# Shaping a minibinder against mouse interleukin-1 alpha

Target, mouse interleukin-1 alpha: SAPYTYQSDLRYKLMKLVRQKFVMNDSLNQTIYQDVDKHYLSTTWLNDLQQEVKFDMYAYSSGGDDSKYPVTLKISDSQLFVSAQGEDQPVLLKELPETPKLITGSETDLIFFWKSINSKNYFTSAAYPELFIATKEQSRVHLARGLPSMTDFQIS

Starting binder: NQEERIARLRKRLRKLQQELQQLLERIKREGGKPTPSEEEEIENLQIFIELVREELEEEIEELEASQ

Backbone model:
């Protein structure tokens, strides 16, 4: 028989929109914008703010793991959701017909665990544990364990 | 089980409320005006408290309905 896996029991039920039309700035004072390849996100310096994307954050219930704040991140005024793809892989913008009411199984790439410590925000991947949404100098937003990538953000 | 989850949610709610209270008391001692960073921290704590309260209320309602 197949062994029990933690991932197969994870169910994320939509709770509510908790933040709307916010920007994310990394600790290098970069902001996030949609790449020329519109399936990806990139970083640039704050002084070019007309290119920045705004995000909406939807909170989900953790289905039993109450120490985490599961969220999805969507580009405002769109149906493009941030999707984890793996270690050192750029995040992908996936177009969905609507905000998912229930996320399970293979859709877990959309779930990030939001953690806030001393006004710094971190987003770990549910699909790729120990990996964070991360940035480097003027590069695509991706998943990483930490340095040399930056993993902390200011949200405004 | 539901009773264990309710207990964990209550503990987490209490911890979050304590963190917010401690931050507000520190701001009061320092002149009563939060910095932009402190404003973000307050807002995040308030969101977390709201989310935990809603989960807690839902779990309590489910437990009461099952009895």
């Amino acid at each position: 028989s197949a062994p029990y896996t933690y991932q197969s029991d994870l169910r994320y039920k939509l709770m509510k929109l908790v933040r709307q039309k916010f920007v994310m700035n990394d600790s290098l004072n970069q902001t996030i914008y949609q790449d020329v390849d519109k399936h990806y996100l990139s970083t640039t310096w704050l002084n070019d703010l007309q290119q920045e994307v705004k995000f909406d954050m939807y909170a989900y219930s953790s289905g039993g793991d109450d120490s985490k704040y599961p969220v999805t991140l969507k580009i405002s005024d769109s149906q493009l959701f941030v999707s984890a793809q793996g270690e050192d892989q750029p995040v992908l913008l996936k177009e969905l017909p609507e905000t998912p009411k229930l996320i399970t199984g293979s859709e877990t790439d959309l779930i990030f665990f939001w953690k806030s410590i001393n006004s710094k925000n971190y987003f770990t991947s549910a699909a790729y544990p120990e990996l964070f949404i991360a940035t480097k100098e003027q590069s695509r937003v991706h998943l990483a364990r930490g340095l040399p990538s930056m993993t902390d953000f200011q949200i405004s | 089980n539901q009773e264990e989850r309710i207990a964990r949610l209550r503990k987490r709610l209490r911890k979050l409320q304590q963190e917010l209270q401690q931050l507000l008391e520190r701001i009061k001692r320092e002149g009563g005006k939060p910095t932009p960073s402190e404003e973000e921290e307050i807002e995040n704590l308030q969101i977390f408290i709201e989310l935990v309260r809603e989960e807690l209320e839902e779990e309590i309602e489910e437990l009461e309905a099952s009895q």

All structures and binding changes here were computed, not measured, and reflect how a prediction model judged each variant's interface.

## The central helix and the target's loops

Step 1 combined K15G, E41D and L51I, and predicted binding held level. Binder I51 kept the leucine's contacts with target M15 and A59 but exchanged target K16 and V18 for Y69. The shorter acid at 41 gained hydrogen bonds to target S119, while binder position 15 made no steady contact. The starting sequence remained the working design.

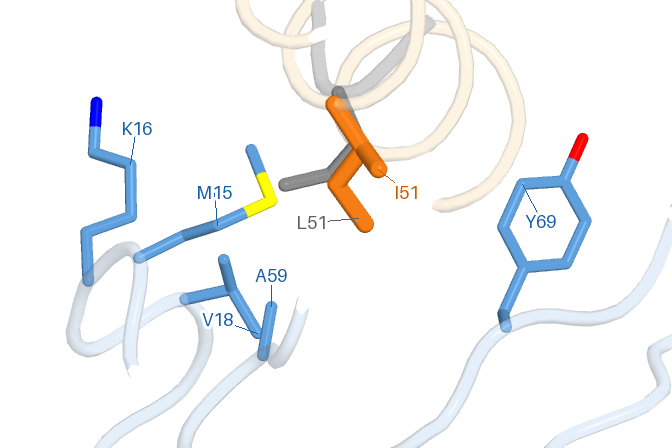
L51I among target M15, K16, V18, A59 and Y69, with the old side chain gray, the new one orange and target residues blue. These views use one predicted model apiece and draw its polar contacts as dashes; the text follows the consensus of the predictions, so the two can differ.

Step 2, R12I with S37N and I42V, brought neither a predicted gain nor a loss. Binder R12 had hydrogen-bonded to target Y69 and the D66 backbone; isoleucine instead lay against target loop residues G64 to D66. Binder N37 still engaged target S119, and position 42 stayed out of contact.

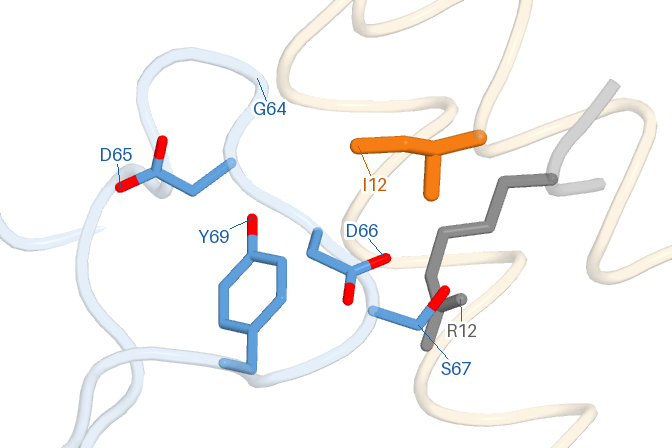
R12I beside target G64 to S67 and Y69.

In step 3, R8Y, E40S, E43W and I47N produced a large predicted loss. They replaced a salt bridge partner for target D66, a hydrogen-bonding partner for target N121 and I155, and an isoleucine covering target V18 and W114, while adding bulk near target R19. A polar residue at 47 may suit that hydrophobic patch poorly, but the binder could not be placed reliably, and no single mutation can be blamed.

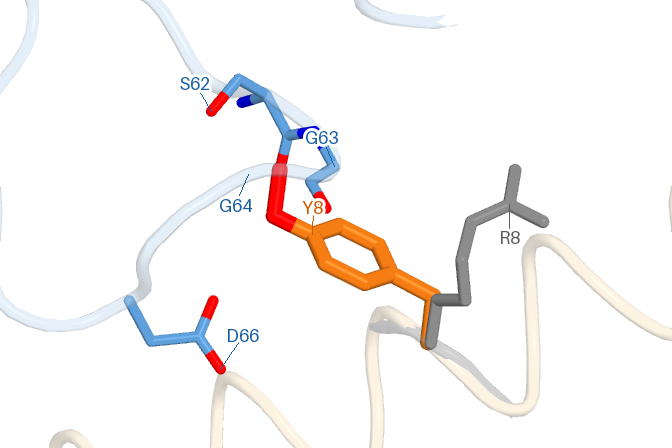
R8Y near target S62, G63, G64 and D66, with the old binder laid onto the new pose.

Step 4 tried L16F, E40F, N44E and E55Q, also at a large predicted loss. Binder N44 had hydrogen-bonded to target R19, S116 and N121 while resting on W114. Glutamate is longer and lacks the amide's hydrogen-bond donor, so it may have disrupted this network, though the uncertain pose and accompanying mutations left the cause open.

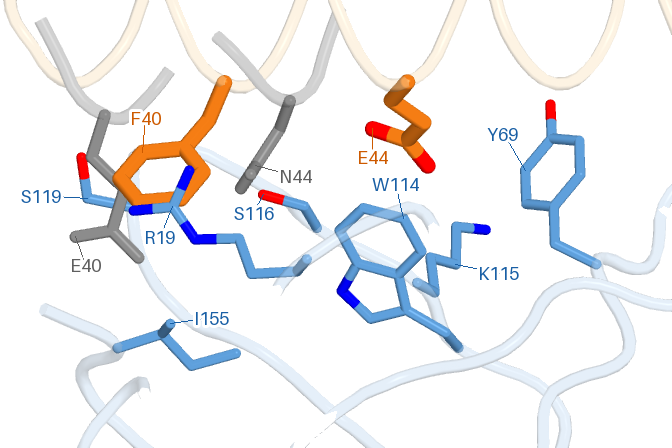
N44E and E40F with target R19, W114, S116, S119 and I155.

E40H and F48V, in step 5, left predicted binding about the same. Histidine gave up hydrogen bonds to target N121 and I155 and leaned on target S119. Valine still reached target Y69 and W114, suggesting that a smaller hydrophobic side chain could serve at 48.

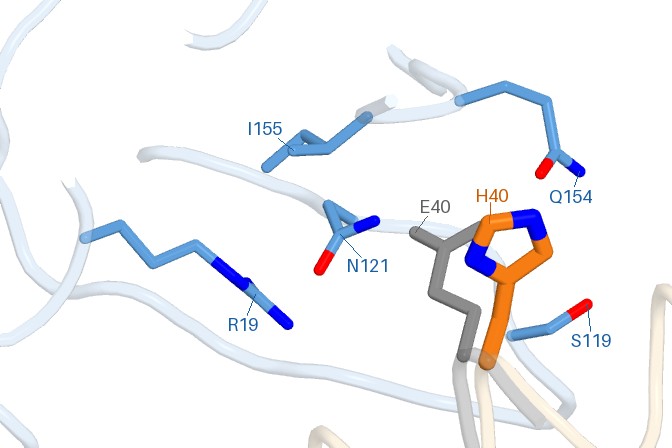
E40H near target R19, S119, N121 and I155.

Step 6 paired R12I with E43R, with no appreciable predicted change. Isoleucine again settled against target G64 to D66. Binder R43 put a positive charge near target R19, normally a repulsive arrangement, yet the combination was tolerated.

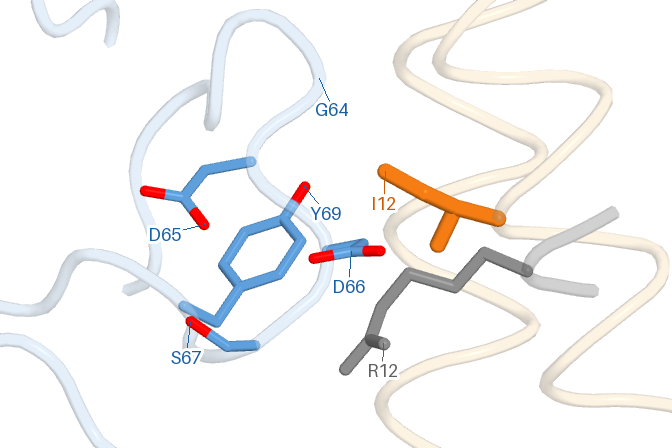
R12I against target G64, D65 and D66, with S67 and Y69.

## The surface around target M15 and K16

Step 7 introduced R5S, L51A and V52Y, and the predicted loss was large. Binder L51 had spanned target M15, K16, V18 and A59; alanine reached only K16. The new tyrosine met target M15, the serine made no steady contact, and the binder shifted. Lost hydrophobic bulk at 51, added bulk next door, or both plausibly unseated the helix.

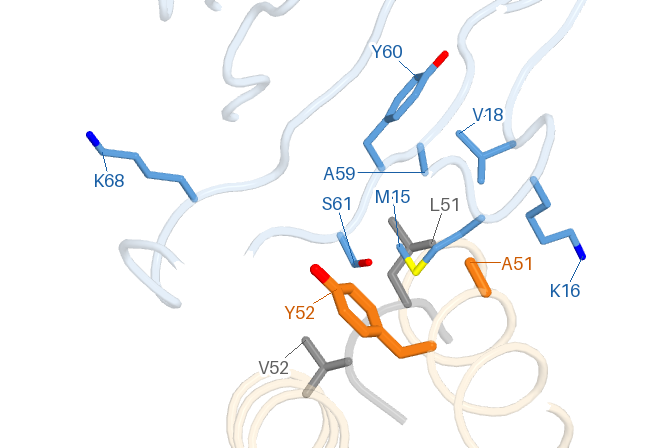
L51A and V52Y with target M15, K16, V18 and A59.

Step 8, with R12I, E40Q, E50G and E54T, likewise gave a large predicted loss. Binder E50 and E54 had both formed salt bridges with target K16, and neither replacement could. Binder Q40 also lost the glutamate's hydrogen bonds. Since R12I had been tolerated earlier, leaving target K16 without an acidic partner was a reasonable suspect.

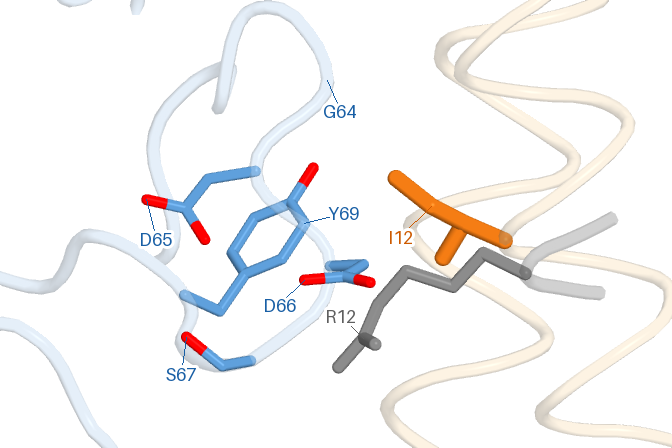
R12I alongside target G64 to S67 and Y69.

In step 9, K28A, S37D and E55I yielded a predicted gain and entered the working design. Binder I55 touched target M15 and S61 as glutamate had, but a nonpolar side chain probably suited the methionine better. Binder D37 stayed against target S119 without serine's hydrogen bond, and position 28 made no steady contact. Binder R5 also acquired a salt bridge to target D66, so the credit could not be assigned to one contact.

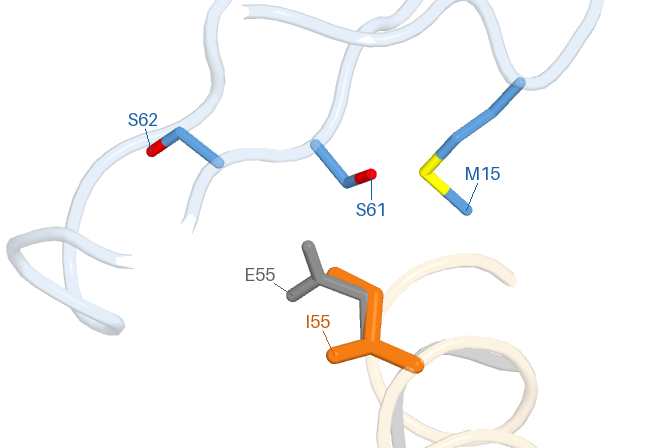
E55I beside target M15, S61 and S62.

Step 10 added L23V and V52K for a slight predicted gain, and both were carried forward. Binder V52 had only grazed target Y69. Lysine lay against that ring and reached the backbone of target D66 and K68 with hydrogen bonds, a natural use of a long chain tipped with a donor. This was the likelier contributor, as binder position 23 sat outside the interface.

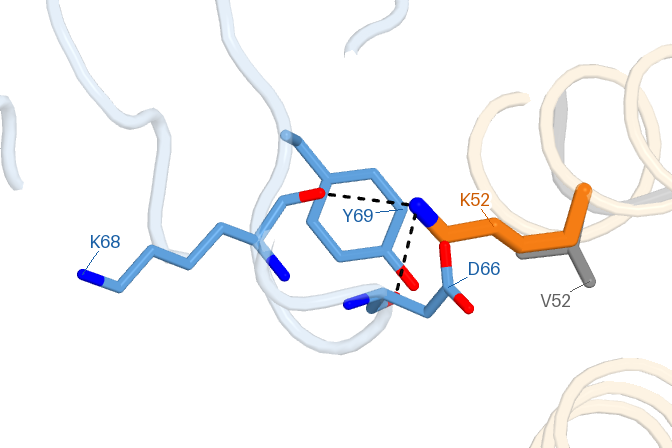
V52K with target D66, K68 and Y69.

## The polar edge at target R19 and S119

Step 11 tested E25A, E40Q, E41D and E50G, which were neutral in prediction and were not kept. Binder E40 by now formed a salt bridge with target R19, which glutamine replaced with a hydrogen bond. Binder D41 bonded to target S119, and position 25 made no steady contact. Glycine removed a salt bridge to target K16, but this time binder E54 remained.

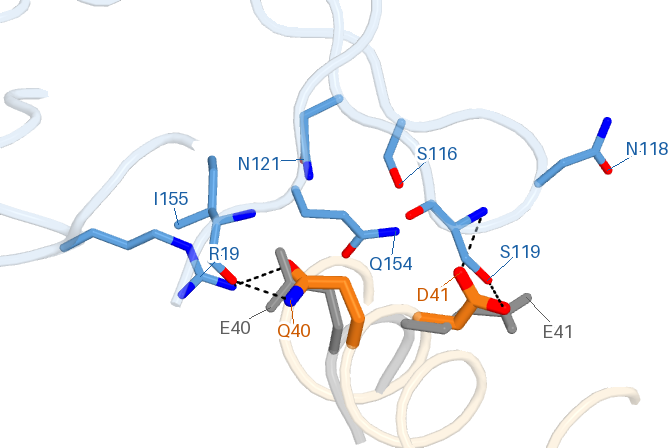
E40Q and E41D among target R19, S119, N121 and I155.

With E40N and E43R in step 12, predicted binding again stood still. Binder N40 hydrogen-bonded to target R19 and the I155 backbone, while R43 turned a salt bridge with target R19 into a meeting of like charges. New contacts elsewhere, including binder R8 with target D66, may have compensated.

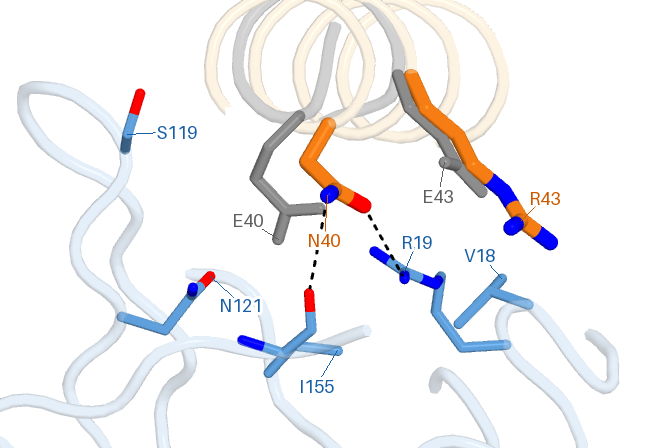
E40N and E43R near target R19, N121 and I155.

Step 13 repeated E40Q, E41D and E50G without E25A, and the prediction was essentially unchanged. Binder Q40 bonded to target N121 and I155, and binder D41 again to target S119. The new bonds at 41 may have balanced the lost salt bridge to target K16.

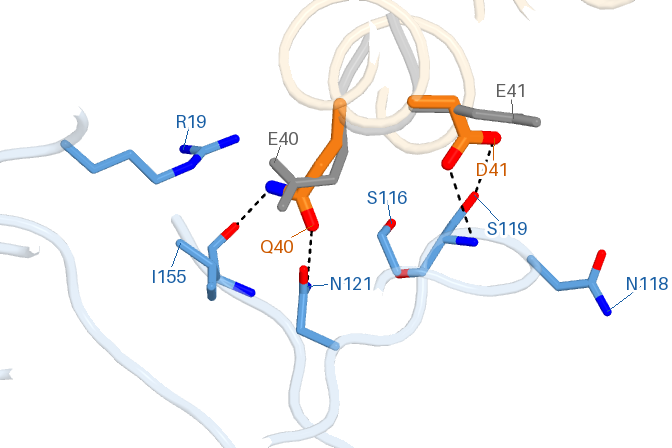
E40Q and E41D with target R19, S119, N121 and I155.

Step 14 brought Q22D, E40N and K52T, without a clear predicted gain or loss. Threonine lost the lysine's backbone bonds but hydrogen-bonded to target Y69, apparently an adequate substitute. Binder N40 only skimmed target R19 and I155, further evidence that this position was permissive. Binder position 22 remained out of contact.

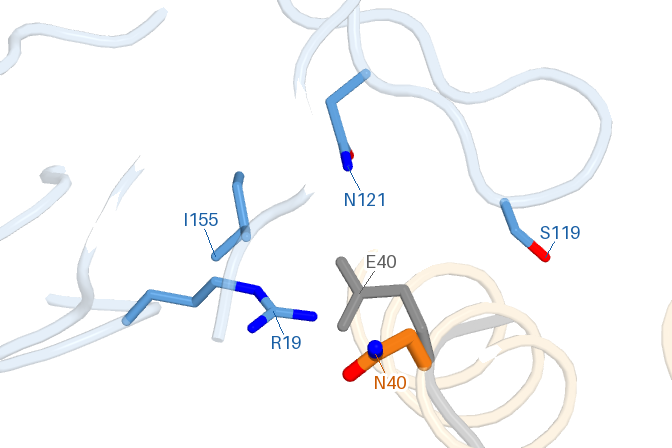
N40 from E40N, near target R19, S119, N121 and I155.

## The target's D66 loop and the interface rim

In step 15, R5L and L9H led to a predicted loss. Binder R5 had formed a salt bridge with target D66 and a hydrogen bond to the target S62 backbone; leucine could supply neither and merely brushed target G63. Binder H9 preserved the contact with target D66, making the missing arginine the more likely cause, although the mutations were not separated.

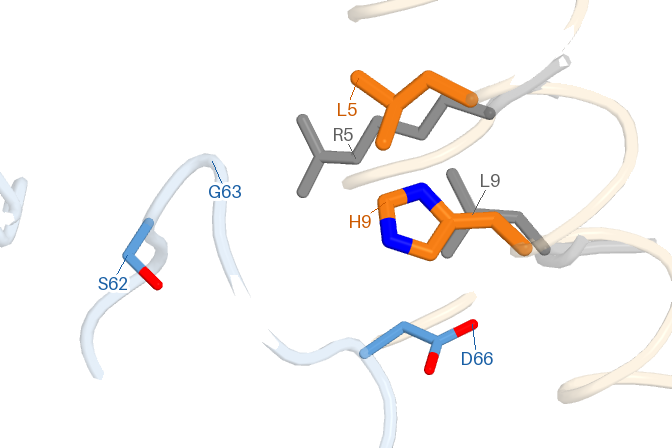
R5L and L9H beside target S62, G63 and D66.

Step 16 combined R12I, E40Q, E41D and E54T, earning a slight predicted gain and a place in the working design. Binder position 12 moved from target S67 to D66, and binder R8 regained its salt bridge there. Binder Q40 bonded to the target I155 backbone, and binder D41 to target S119. Threonine kept contact with target M15 but released K16. Three of these mutations had appeared in step 8; here binder E50 still paired with target K16, which may explain the contrast, though other positions differed too.

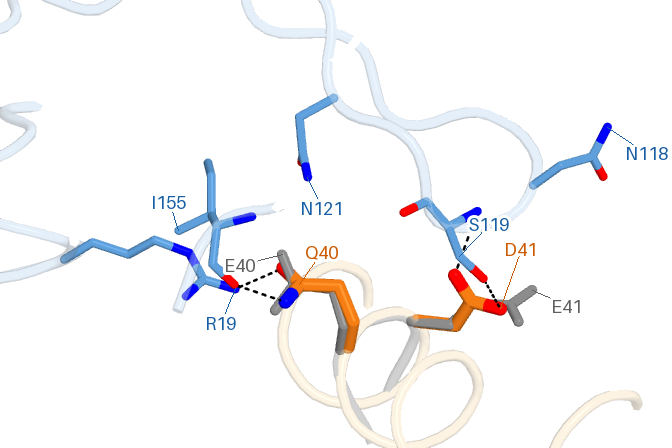
E40Q and E41D beside target R19, N118, S119, N121 and I155.

Q2Y and E43I, in step 17, made little predicted difference and were not adopted. Isoleucine stayed against target R19 without the salt bridge, again suggesting that this charge pair was dispensable. Binder position 2 had no steady contact before or after.

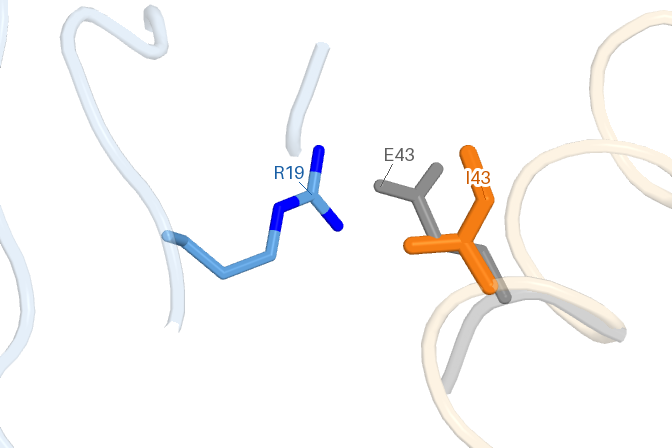
E43I next to target R19.

## The whole interface

The best design came from step 16 and showed a large predicted gain over the start, with a confidently modelled interface. It carried R12I, L23V, K28A, S37D, E40Q, E41D, V52K, E54T and E55I.

Final binder: NQEERIARLRKILRKLQQELQQVLERIAREGGKPTPDEEQDIENLQIFIELKRTILEEEIEELEASQ

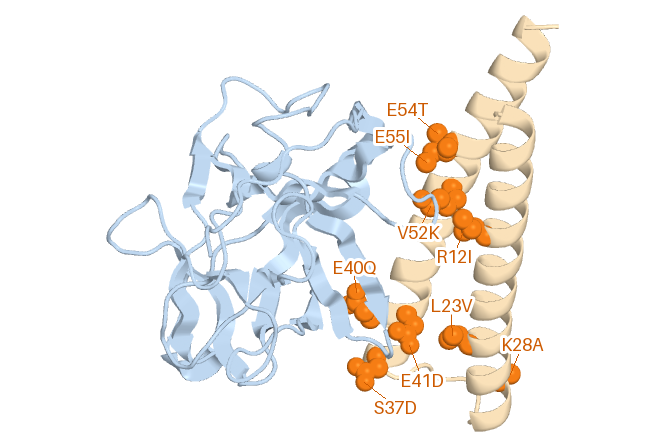
The final complex, with the target pale blue, the binder pale orange and side chains that differ from the start as orange spheres.

The predictions favored a hydrophobic stripe on the binder's second helix: I47 and F48 around target W114, L51 over target M15, V18 and A59, and I55 beside target M15. Around it they favored an amide at 44 for target R19, S116 and N121, an acid at 50 or 54 for target K16, and a hydrogen-bond donor at 52. On the first helix, arginine at 5 appeared to suit the target's acidic D66 loop. Binder positions 12, 37, 40 and 43 accepted varied chemistry.

The changes to avoid, all inferred from combined mutations, were shrinking binder 51 while enlarging 52, making 47 polar, charging 44, replacing R5 with a nonpolar residue, and removing both acids facing target K16.